Tuning a nanobody against ribosomal protein uS4

The starting design is a 124-residue nanobody that sits, through CDR2 and CDR3, on a mostly helical surface of small ribosomal subunit protein uS4 from Thermococcus sibiricus. All structures and binding effects here are computed, and none has been measured.

Target sequence: MGDPKRQRKRYETPSHPWIKERLDRERVLVQKYALKNKKELWKHETQLKNFRRRARRLLAARGKQAEIERAQLLQRLARLGILPEGAHLDDVLSLTIDDILERRLQTLVFKKGLARTIKQARQLIVHGHIEVNGQIIRSPSYLVLKEEEDGITYGRASPFANSQHPERMVIEEVQKGEAQ

Starting nanobody: QVQLQESGGGLVQPGGSLRLSCAASGFTISTYTMSWVRQAPGEGREWVSGIYSLSGNTDYADSVKGRFTIARDNVKNTLYLLMDSLKSDDTAVYYCAKDGGFGLARYLSNIDSWGQGTQVTVSS

Co-folded model of the target and the binder:
């Protein structure tokens, strides 16, 4: 015997409920946004943490240089479509990971009806079937600029540019919600 | 031909409860971020609550946090707002709102479709 009795607190299950909640949240987000893995999620969480860290520093800062940096941060986020123009630094602190994930090219390809599912949206992007303002983008994690939203299309050289393509016809039927 | 039709408004006493419904047609409600927005007499529109399209995560204005619950039923294609502990300050026309597909529920400038609104009146 001899071991401290405090280690017998084996009755704690789960010992770390906040870790389980984080893991469950991450699993749901990876599934719902059809990310490749948790590393893709962590990349975006890092982007969010960096935006929030900059905002916290700039809320406390004074002087002309701080005002320039505040405007630059808010302009960057507005251009990304994450915040509207005229937002305040406090709005940056209220951002969620969903606000970032909603701006992924994969997400927008699906929401614009170019793919039947968000998993198919990923496939179309990685195989070079999606253009943004005439440029093929192969990264599902590309954060689409507000000015680029209307420029998301099938690639000109892609078979999907043909409206008669079998998979494209199925996509259009699903997006219309009609059963023939 | 996106359509949003709110219902469930009415007159209620302070401390009372109401459930608002918004029947959506012409689109799949789970594909878009959906919001409730209210407009009190003589005031501008105030975002109340939103639900993100893919994740289903919810968010609330500070003025209603803990009292209101947003939910959706993807089978019925319907958005709900459960309002508890109502105050006179909650008196407003409540609108169901659909974002334009880009996920910024709490920013009214991103809303591309609005319902007709349902009146909620909280008075003693």
């Amino acid at each position: 015997m001899g071991d401290p009795k405090r280690q017998r607190k084996r009755y704690e299950t789960p010992s770390h409920p906040w870790i389980k909640e984080r893991l469950d949240r991450e699993r749901v987000l990876v599934q719902k946004y059809a990310l490749k893995n948790k590393k893709e999620l962590w990349k975006h969480e890092t982007q969010l943490k960096n935006f929030r860290r900059r905002a916290r520093r700039l809320l406390a800062a004074r002087g002309k240089q701080a005002e320039i940096e505040r405007a630059q941060l808010l302009q960057r986020l507005a251009r990304l479509g994450i915040l509207p123009e005229g937002a305040h630094l406090d709005d940056v602190l209220s951002l969620t990971i969903d606000d970032i994930l909603e701006r992924r090219l994969q997400t927008l390809v699906f929401k614009k009806g170019l793919a039947r599912t968000i998993k198919q949206a990923r496939q179309l992007i990685v195989h070079g079937h999606i253009e943004v303002n005439g440029q093929i983008i192969r990264s599902p994690s590309y954060l689409v600029l507000k000015e680029e939203e209307d420029g998301i299309t099938y690639g000109r050289a892609s078979p999907f540019a043909n409206s008669q393509h079998p998979e494209r016809m199925v996509i259009e039927e699903v997006q219309k919600g009609e059963a023939q | 031909q996106v359509q949003l039709q709110e219902s469930g408004g009415g007159l209620v006493q302070p401390g009372g409860s109401l459930r608002l419904s918004c029947a959506a047609s012409g689109f799949t409600i789970s594909t878009y971020t959906m919001s409730w927005v209210r407009q009190a007499p003589g005031e501008g529109r105030e975002w109340v609550s939103g639900i993100y399209s893919l994740s289903g995560n919810t968010d609330y204005a500070d003025s209603v946090k803990g009292r209101f619950t947003i939910a959706r039923d993807n089978v019925k294609n319907t958005l709900y707002l459960l309002m508890d502990s109502l105050k006179s300050d909650d008196t407003a026309v409540y609108y169901c709102a659909k974002d334009g597909g880009f996920g910024l529920a709490r920013y009214l400038s991103n809303i591309d479709s609005w319902g007709q609104g349902t009146q909620v009146t909280v008075s003693s």

Numbering runs sequentially along each chain, with no antibody scheme. In CDR2, Tyr52 hydrogen-bonds to target Thr96 and Asp99, Ser53 to target Glu102 and Lys111, and Ser55 and Asn57 to target Asp98, while Leu54 rests against target Tyr33 and Phe110. In CDR3, Phe102 lies on target Leu108 and Glu149, Arg106 forms a salt bridge with target Asp99, and Tyr107 meets target Leu83 and Pro84. Each mutant is compared with the parent sequence, meaning the best design so far.

1. Asp99Thr replaces the nanobody's own Asp99, a CDR3 residue with no lasting target contact. As a result, predicted affinity is neither gained nor lost, and the parent stays. Threonine also fails to engage the target, which probably explains why removing the charge matters so little.

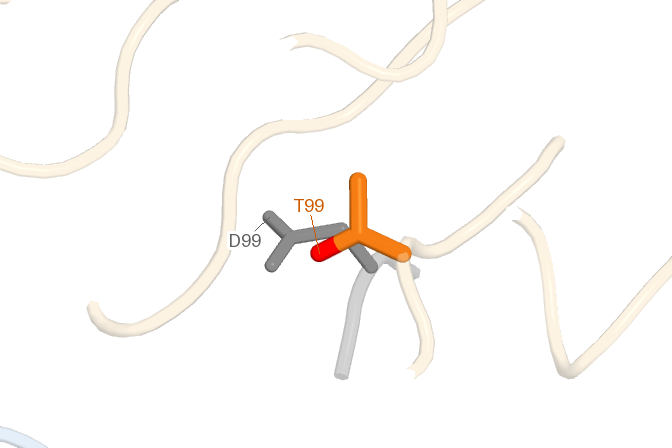
Asp99Thr, with the old side chain in gray and the new one in orange; target residues, blue in close-ups, are too distant to appear here. Each close-up shows one of several predicted models, with close polar atoms joined by dashes; some don't hold up in repeat predictions, and the text doesn't count them.

2. Ser55Asn enlarges a CDR2 residue that hydrogen-bonds to target Asp98. The calculations indicate that this strongly disfavors complex formation, so it is dropped. The mutant cannot be placed reliably on the target, leaving no new contacts to interpret. One possibility is that this spot fits a small hydroxyl but cannot take an amide.

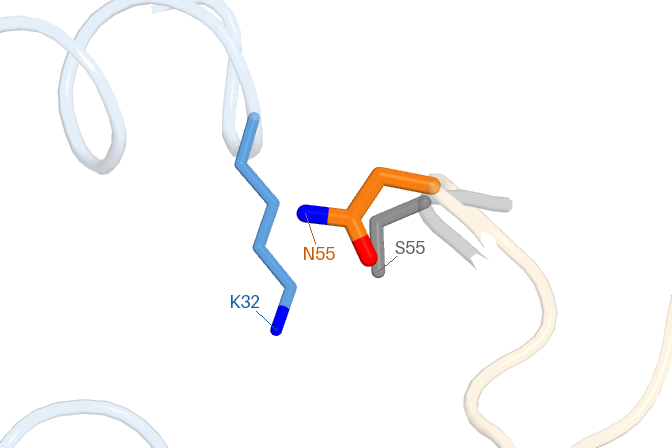
Ser55Asn near target Lys32, with the old binder overlaid on the new pose.

3. Phe102Gly removes the CDR3 ring lying against target Leu108 and Glu149. This mutant should bind about as well as the parent sequence, which is retained. The glycine backbone hydrogen-bonds to target Arg103, and new contacts appear with target Phe110, Glu178 and Ala179, although CDR2 loses its bonds to target Thr96 and Lys111. The gains may offset the losses.

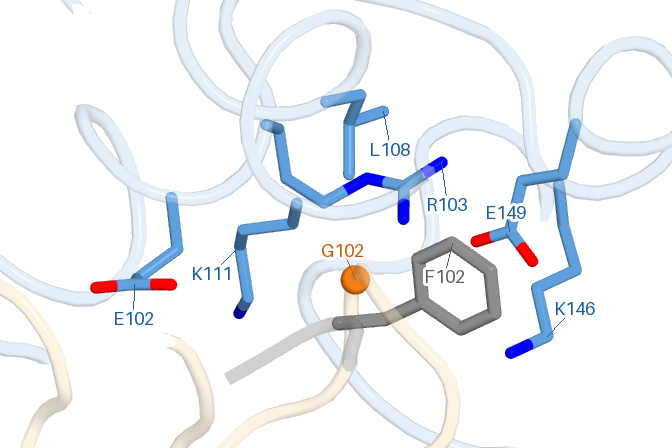
Phe102Gly among target residues including Arg103, Leu108 and Glu149.

4. Leu54Ile and Tyr107Phe alter the CDR2 contact with target Tyr33 and Phe110 and the CDR3 contact with target Leu83 and Pro84. Together they bring a gain in predicted affinity, and this becomes the parent sequence. Both keep their partners, with Ile54 adding target Lys32 and Ile118 and Phe107 adding target Asp91. Isoleucine's branching may fit its largely hydrophobic patch better, and the ring seems to manage without its hydroxyl, but the credit belongs to the pair.

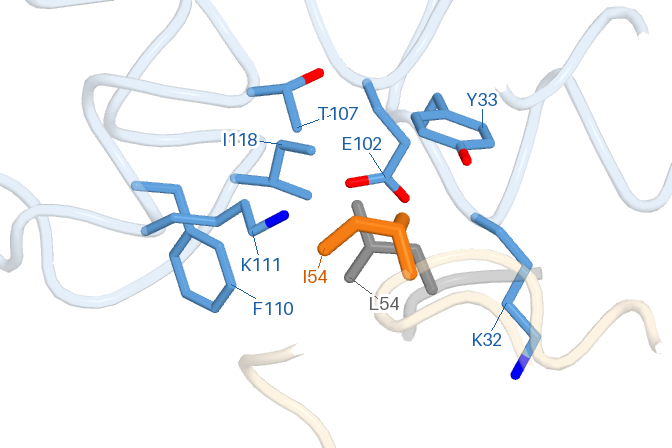
Leu54Ile among target residues including Lys32, Tyr33, Phe110 and Ile118.

5. Ser30Arg in CDR1 and Gly100Arg in CDR3 put positive charges at positions with no persistent target contact. The pair is computed to be neutral toward complex formation and is not kept. Arg30 forms a salt bridge with target Glu178, and Arg100 with target Glu149. However, Arg100 also approaches target Arg103 and Lys146, so repulsion and the cost of shedding water may cancel the attraction.

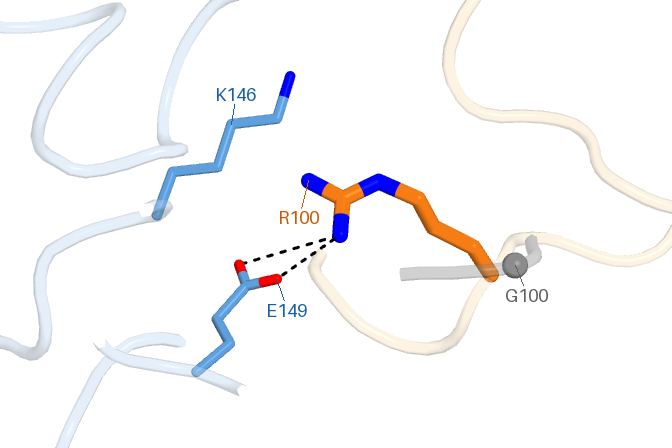
Gly100Arg beside target Lys146 and Glu149.

6. Asn57Thr changes a CDR2 residue that touches and hydrogen-bonds to target Asp98, while Gly101Leu adds a side chain at an unengaged CDR3 position. The mutant is expected to bind about as tightly as the parent, which stays. Thr57 keeps those contacts and adds a bond to target Arg25. Leu101 lies along target Lys111 and Lys112, bonding to the former through its backbone. Binder Thr28 loses touch with target Glu178, but the contacts do not clearly explain the lack of benefit.

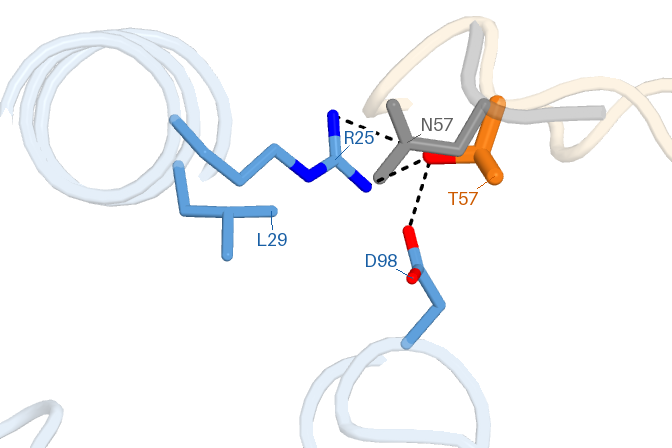
Asn57Thr with target Arg25, Leu29 and Asp98.

7. Thr31Tyr enlarges a CDR1 residue resting on target Lys111, and Ser53Arg replaces the CDR2 serine bonded to target Glu102 and Lys111. The result is a large loss of predicted affinity, and both are discarded. No dependable bound arrangement emerges. Crowding, or repulsion between the arginine and target Lys111, is plausible, but neither substitution can be blamed alone.

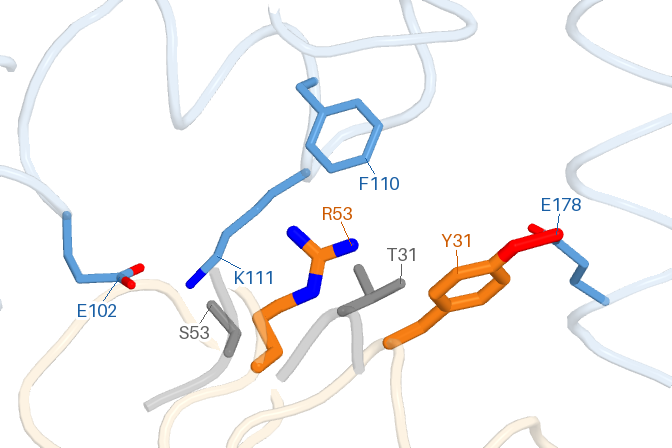
Ser53Arg and Thr31Tyr with target Glu102, Phe110, Lys111 and Glu178.

8. Thr33Asn in CDR1 comes with Gly101Leu in CDR3, and neither old residue makes a sustained target contact. The calculations indicate that the pair favors complex formation, so both enter the parent sequence. Asn33 hydrogen-bonds to target Glu102, while Leu101 leans on target Lys111 and bonds to it through the backbone. Since Gly101Leu gave no net benefit in mutant 6, the amide's longer reach may matter, although the leucine had a different companion there.

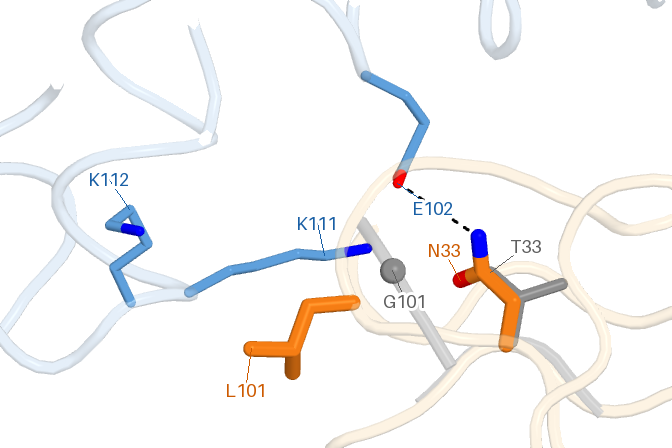
Gly101Leu and Thr33Asn with target Glu102, Lys111 and Lys112, the old binder overlaid on the new pose.

9. Ser30Arg, at a CDR1 position that is still unengaged, accompanies Tyr52Asn in CDR2. The tyrosine hydrogen-bonds to target Thr96 and Asp99 and lies across target Asp98 and Glu102. This mutant is predicted to bind less tightly than the parent and is set aside. Arg30 only grazes target Val174. Asn52 bonds instead to target Tyr33 and Glu102, and binder Asn33 loses its bond to that glutamate. The shorter side chain probably cannot span the acidic patch as tyrosine does.

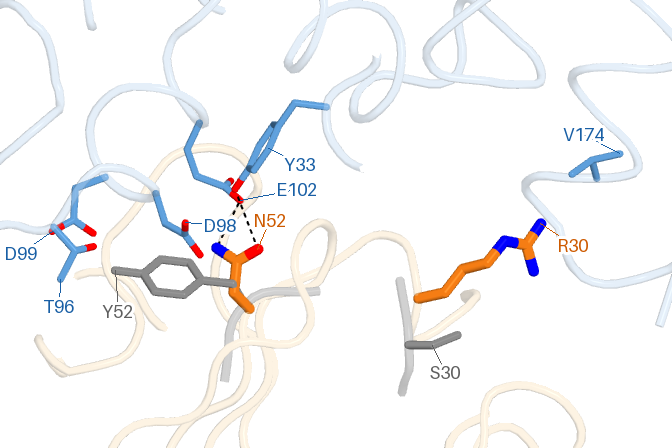
Tyr52Asn and Ser30Arg with target Tyr33, Thr96, Asp98, Asp99, Glu102 and Val174.

10. Tyr52Asn now comes alone, taking the same ring away from target Thr96, Asp98, Asp99 and Glu102. Modelled affinity is lost as a result, and the parent keeps its tyrosine. Asn52 again touches target Asp98 and bonds to target Tyr33 and Glu102, while binder Asn33, Ser53 and Leu101 all lose hydrogen bonds. This substitution is enough to do harm, suggesting that new polar contacts do not replace tyrosine's reach and broad surface.

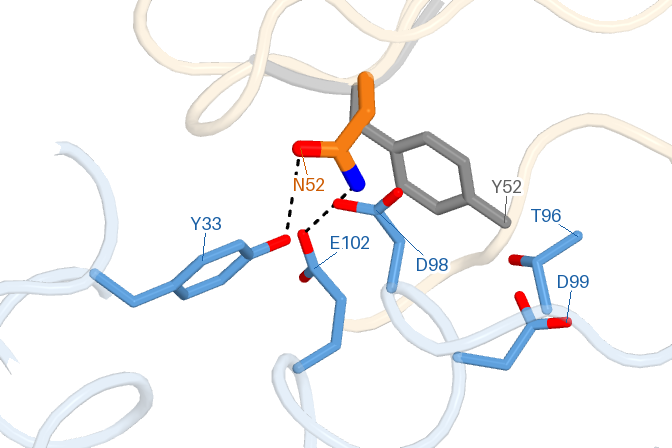
Tyr52Asn with target Tyr33, Thr96, Asp98, Asp99 and Glu102.

11. Phe102Tyr adds a hydroxyl to the CDR3 ring on target Leu108 and Glu149, and Arg106Ile replaces the same loop's salt-bridge partner for target Asp99. By calculation, the pair disfavors complex formation and is dropped. Tyr102 keeps the ring's contacts, whereas Ile106 finds no stable partner. Losing a polar partner for the aspartate is the likelier cause, though a penalty from the hydroxyl cannot be excluded.

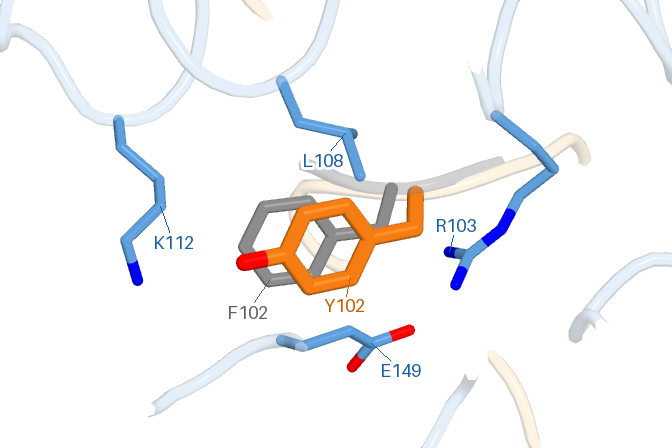
Phe102Tyr with target Arg103, Leu108, Lys112 and Glu149.

12. Arg106His changes only the CDR3 arginine paired with target Asp99. The mutant should bind about as well as the parent sequence, which stays. His106 hydrogen-bonds to the same aspartate, and binder Leu104 settles against target Ile82, Leu83 and Pro84, while bonds to target Glu102 and Lys111 are lost elsewhere. A full salt bridge thus seems dispensable when a polar contact remains.

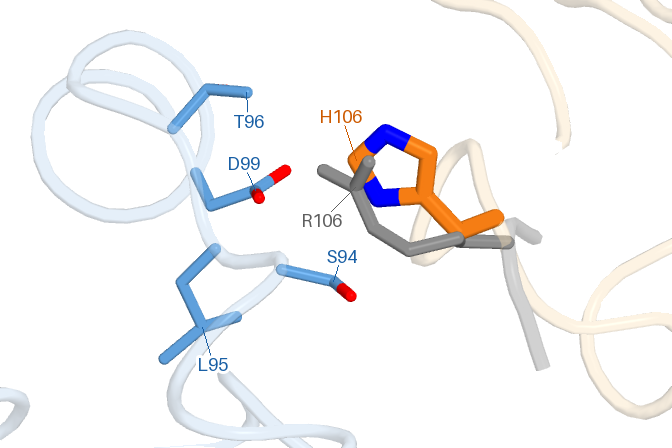
Arg106His beside target Ser94, Leu95, Thr96 and Asp99.

13. Leu101Gly and Phe107Tyr restore two starting residues in CDR3, where the leucine contacts target Lys111 and the phenylalanine target Leu83, Pro84 and Asp91. Predicted affinity is essentially unchanged, and the parent is retained. Gly101 disengages, Tyr107 keeps only target Leu83 and Pro84, and binder Thr28 gains a bond to the backbone of target Ala179. This hints that Ile54 and Asn33 mattered more in their respective pairs, though the two reversions could also offset each other.

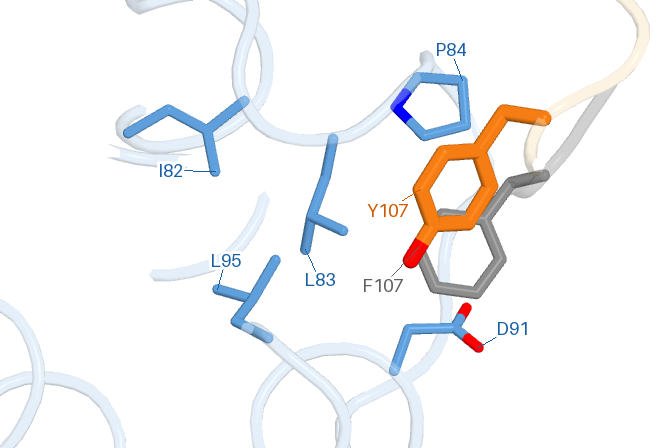
Phe107Tyr with target Ile82, Leu83, Pro84, Asp91 and Leu95.

14. Leu104Tyr replaces a CDR3 leucine that only brushes target Asp99. The calculations indicate that it slightly favors complex formation, and it joins the parent sequence. Tyr104 spreads over the target loop formed by Gly81, Ile82, Leu83 and Pro84. A flat ring probably suits this nonpolar surface, while the loss of hydrogen bonds from binder Asn33 and Leu101 may limit the gain.

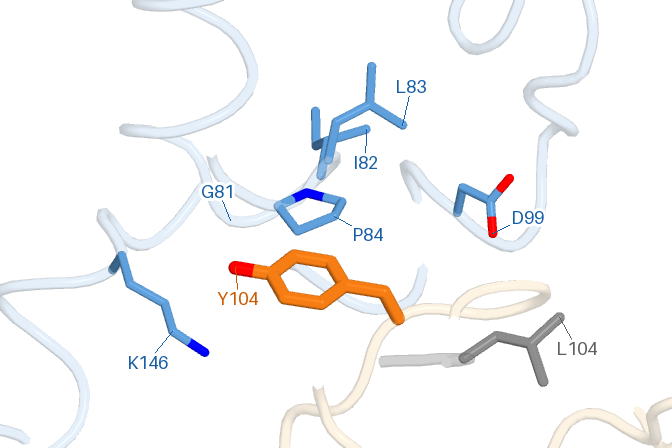
Leu104Tyr with target residues including Gly81, Ile82, Leu83, Pro84 and Asp99.

15. Asn57Thr returns alone, at the CDR2 position that touches and hydrogen-bonds to target Asp98. This mutant is expected to bind about as well as the parent and is not carried forward. Thr57 preserves both interactions, although binder Phe102 and Tyr104 lose some packing. As in mutant 6, a hydroxyl appears able to stand in for the amide.

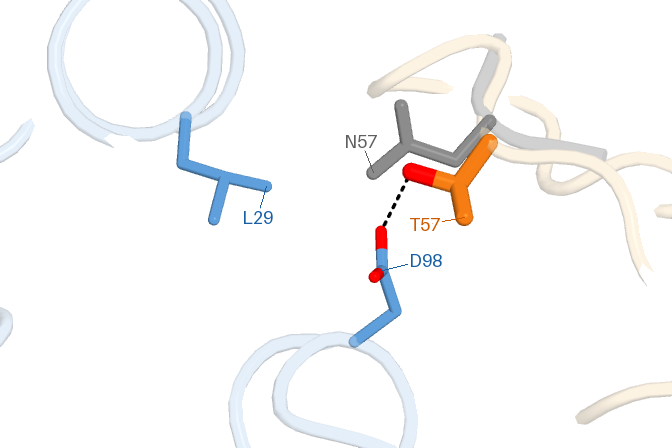
Asn57Thr beside target Leu29 and Asp98.

The best design overall is mutant 14, which carries Thr33Asn, Leu54Ile, Gly101Leu, Leu104Tyr and Tyr107Phe. It is predicted to be a far better binder than the start, and its interface is modelled with confidence.

Final nanobody: QVQLQESGGGLVQPGGSLRLSCAASGFTISTYNMSWVRQAPGEGREWVSGIYSISGNTDYADSVKGRFTIARDNVKNTLYLLMDSLKSDDTAVYYCAKDGLFGYARFLSNIDSWGQGTQVTVSS

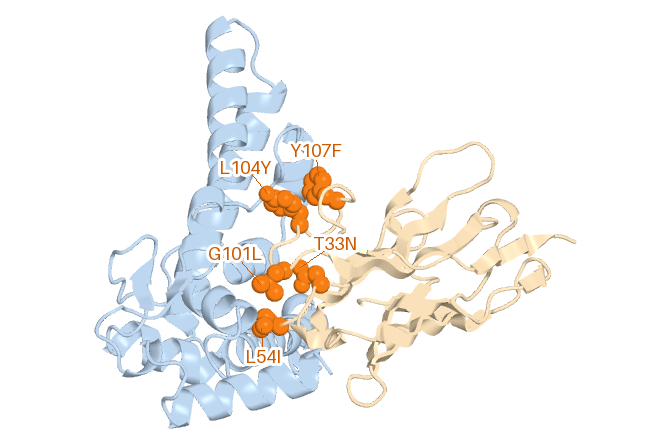
The whole final complex, with the target pale blue, the binder pale orange and the side chains that differ from the start as orange spheres.

So what does this target want? The predictions favor hydrogen-bond donors facing its acidic stretch of Asp98, Asp99 and Glu102. On the binder, that means tyrosine at 52, serine at 55, asparagine or threonine at 57, and arginine or histidine at 106. Around that polar center, they favor a branched hydrophobic residue at binder position 54, against target Tyr33, Phe110 and Ile118, and aromatic rings at binder positions 104 and 107, over target Leu83 and Pro84.

Binder Asn33 and Leu101 are favored as a pair, although the asparagine has no steady contact in the final model, so its role remains unexplained. Binder position 102 tolerates even glycine, and adding arginines at 30 and 100 together brings no predicted gain. The binder changes that the predictions warn against are asparagine at 52 or 55, the bulky combination of Thr31Tyr and Ser53Arg, and Arg106Ile together with Phe102Tyr.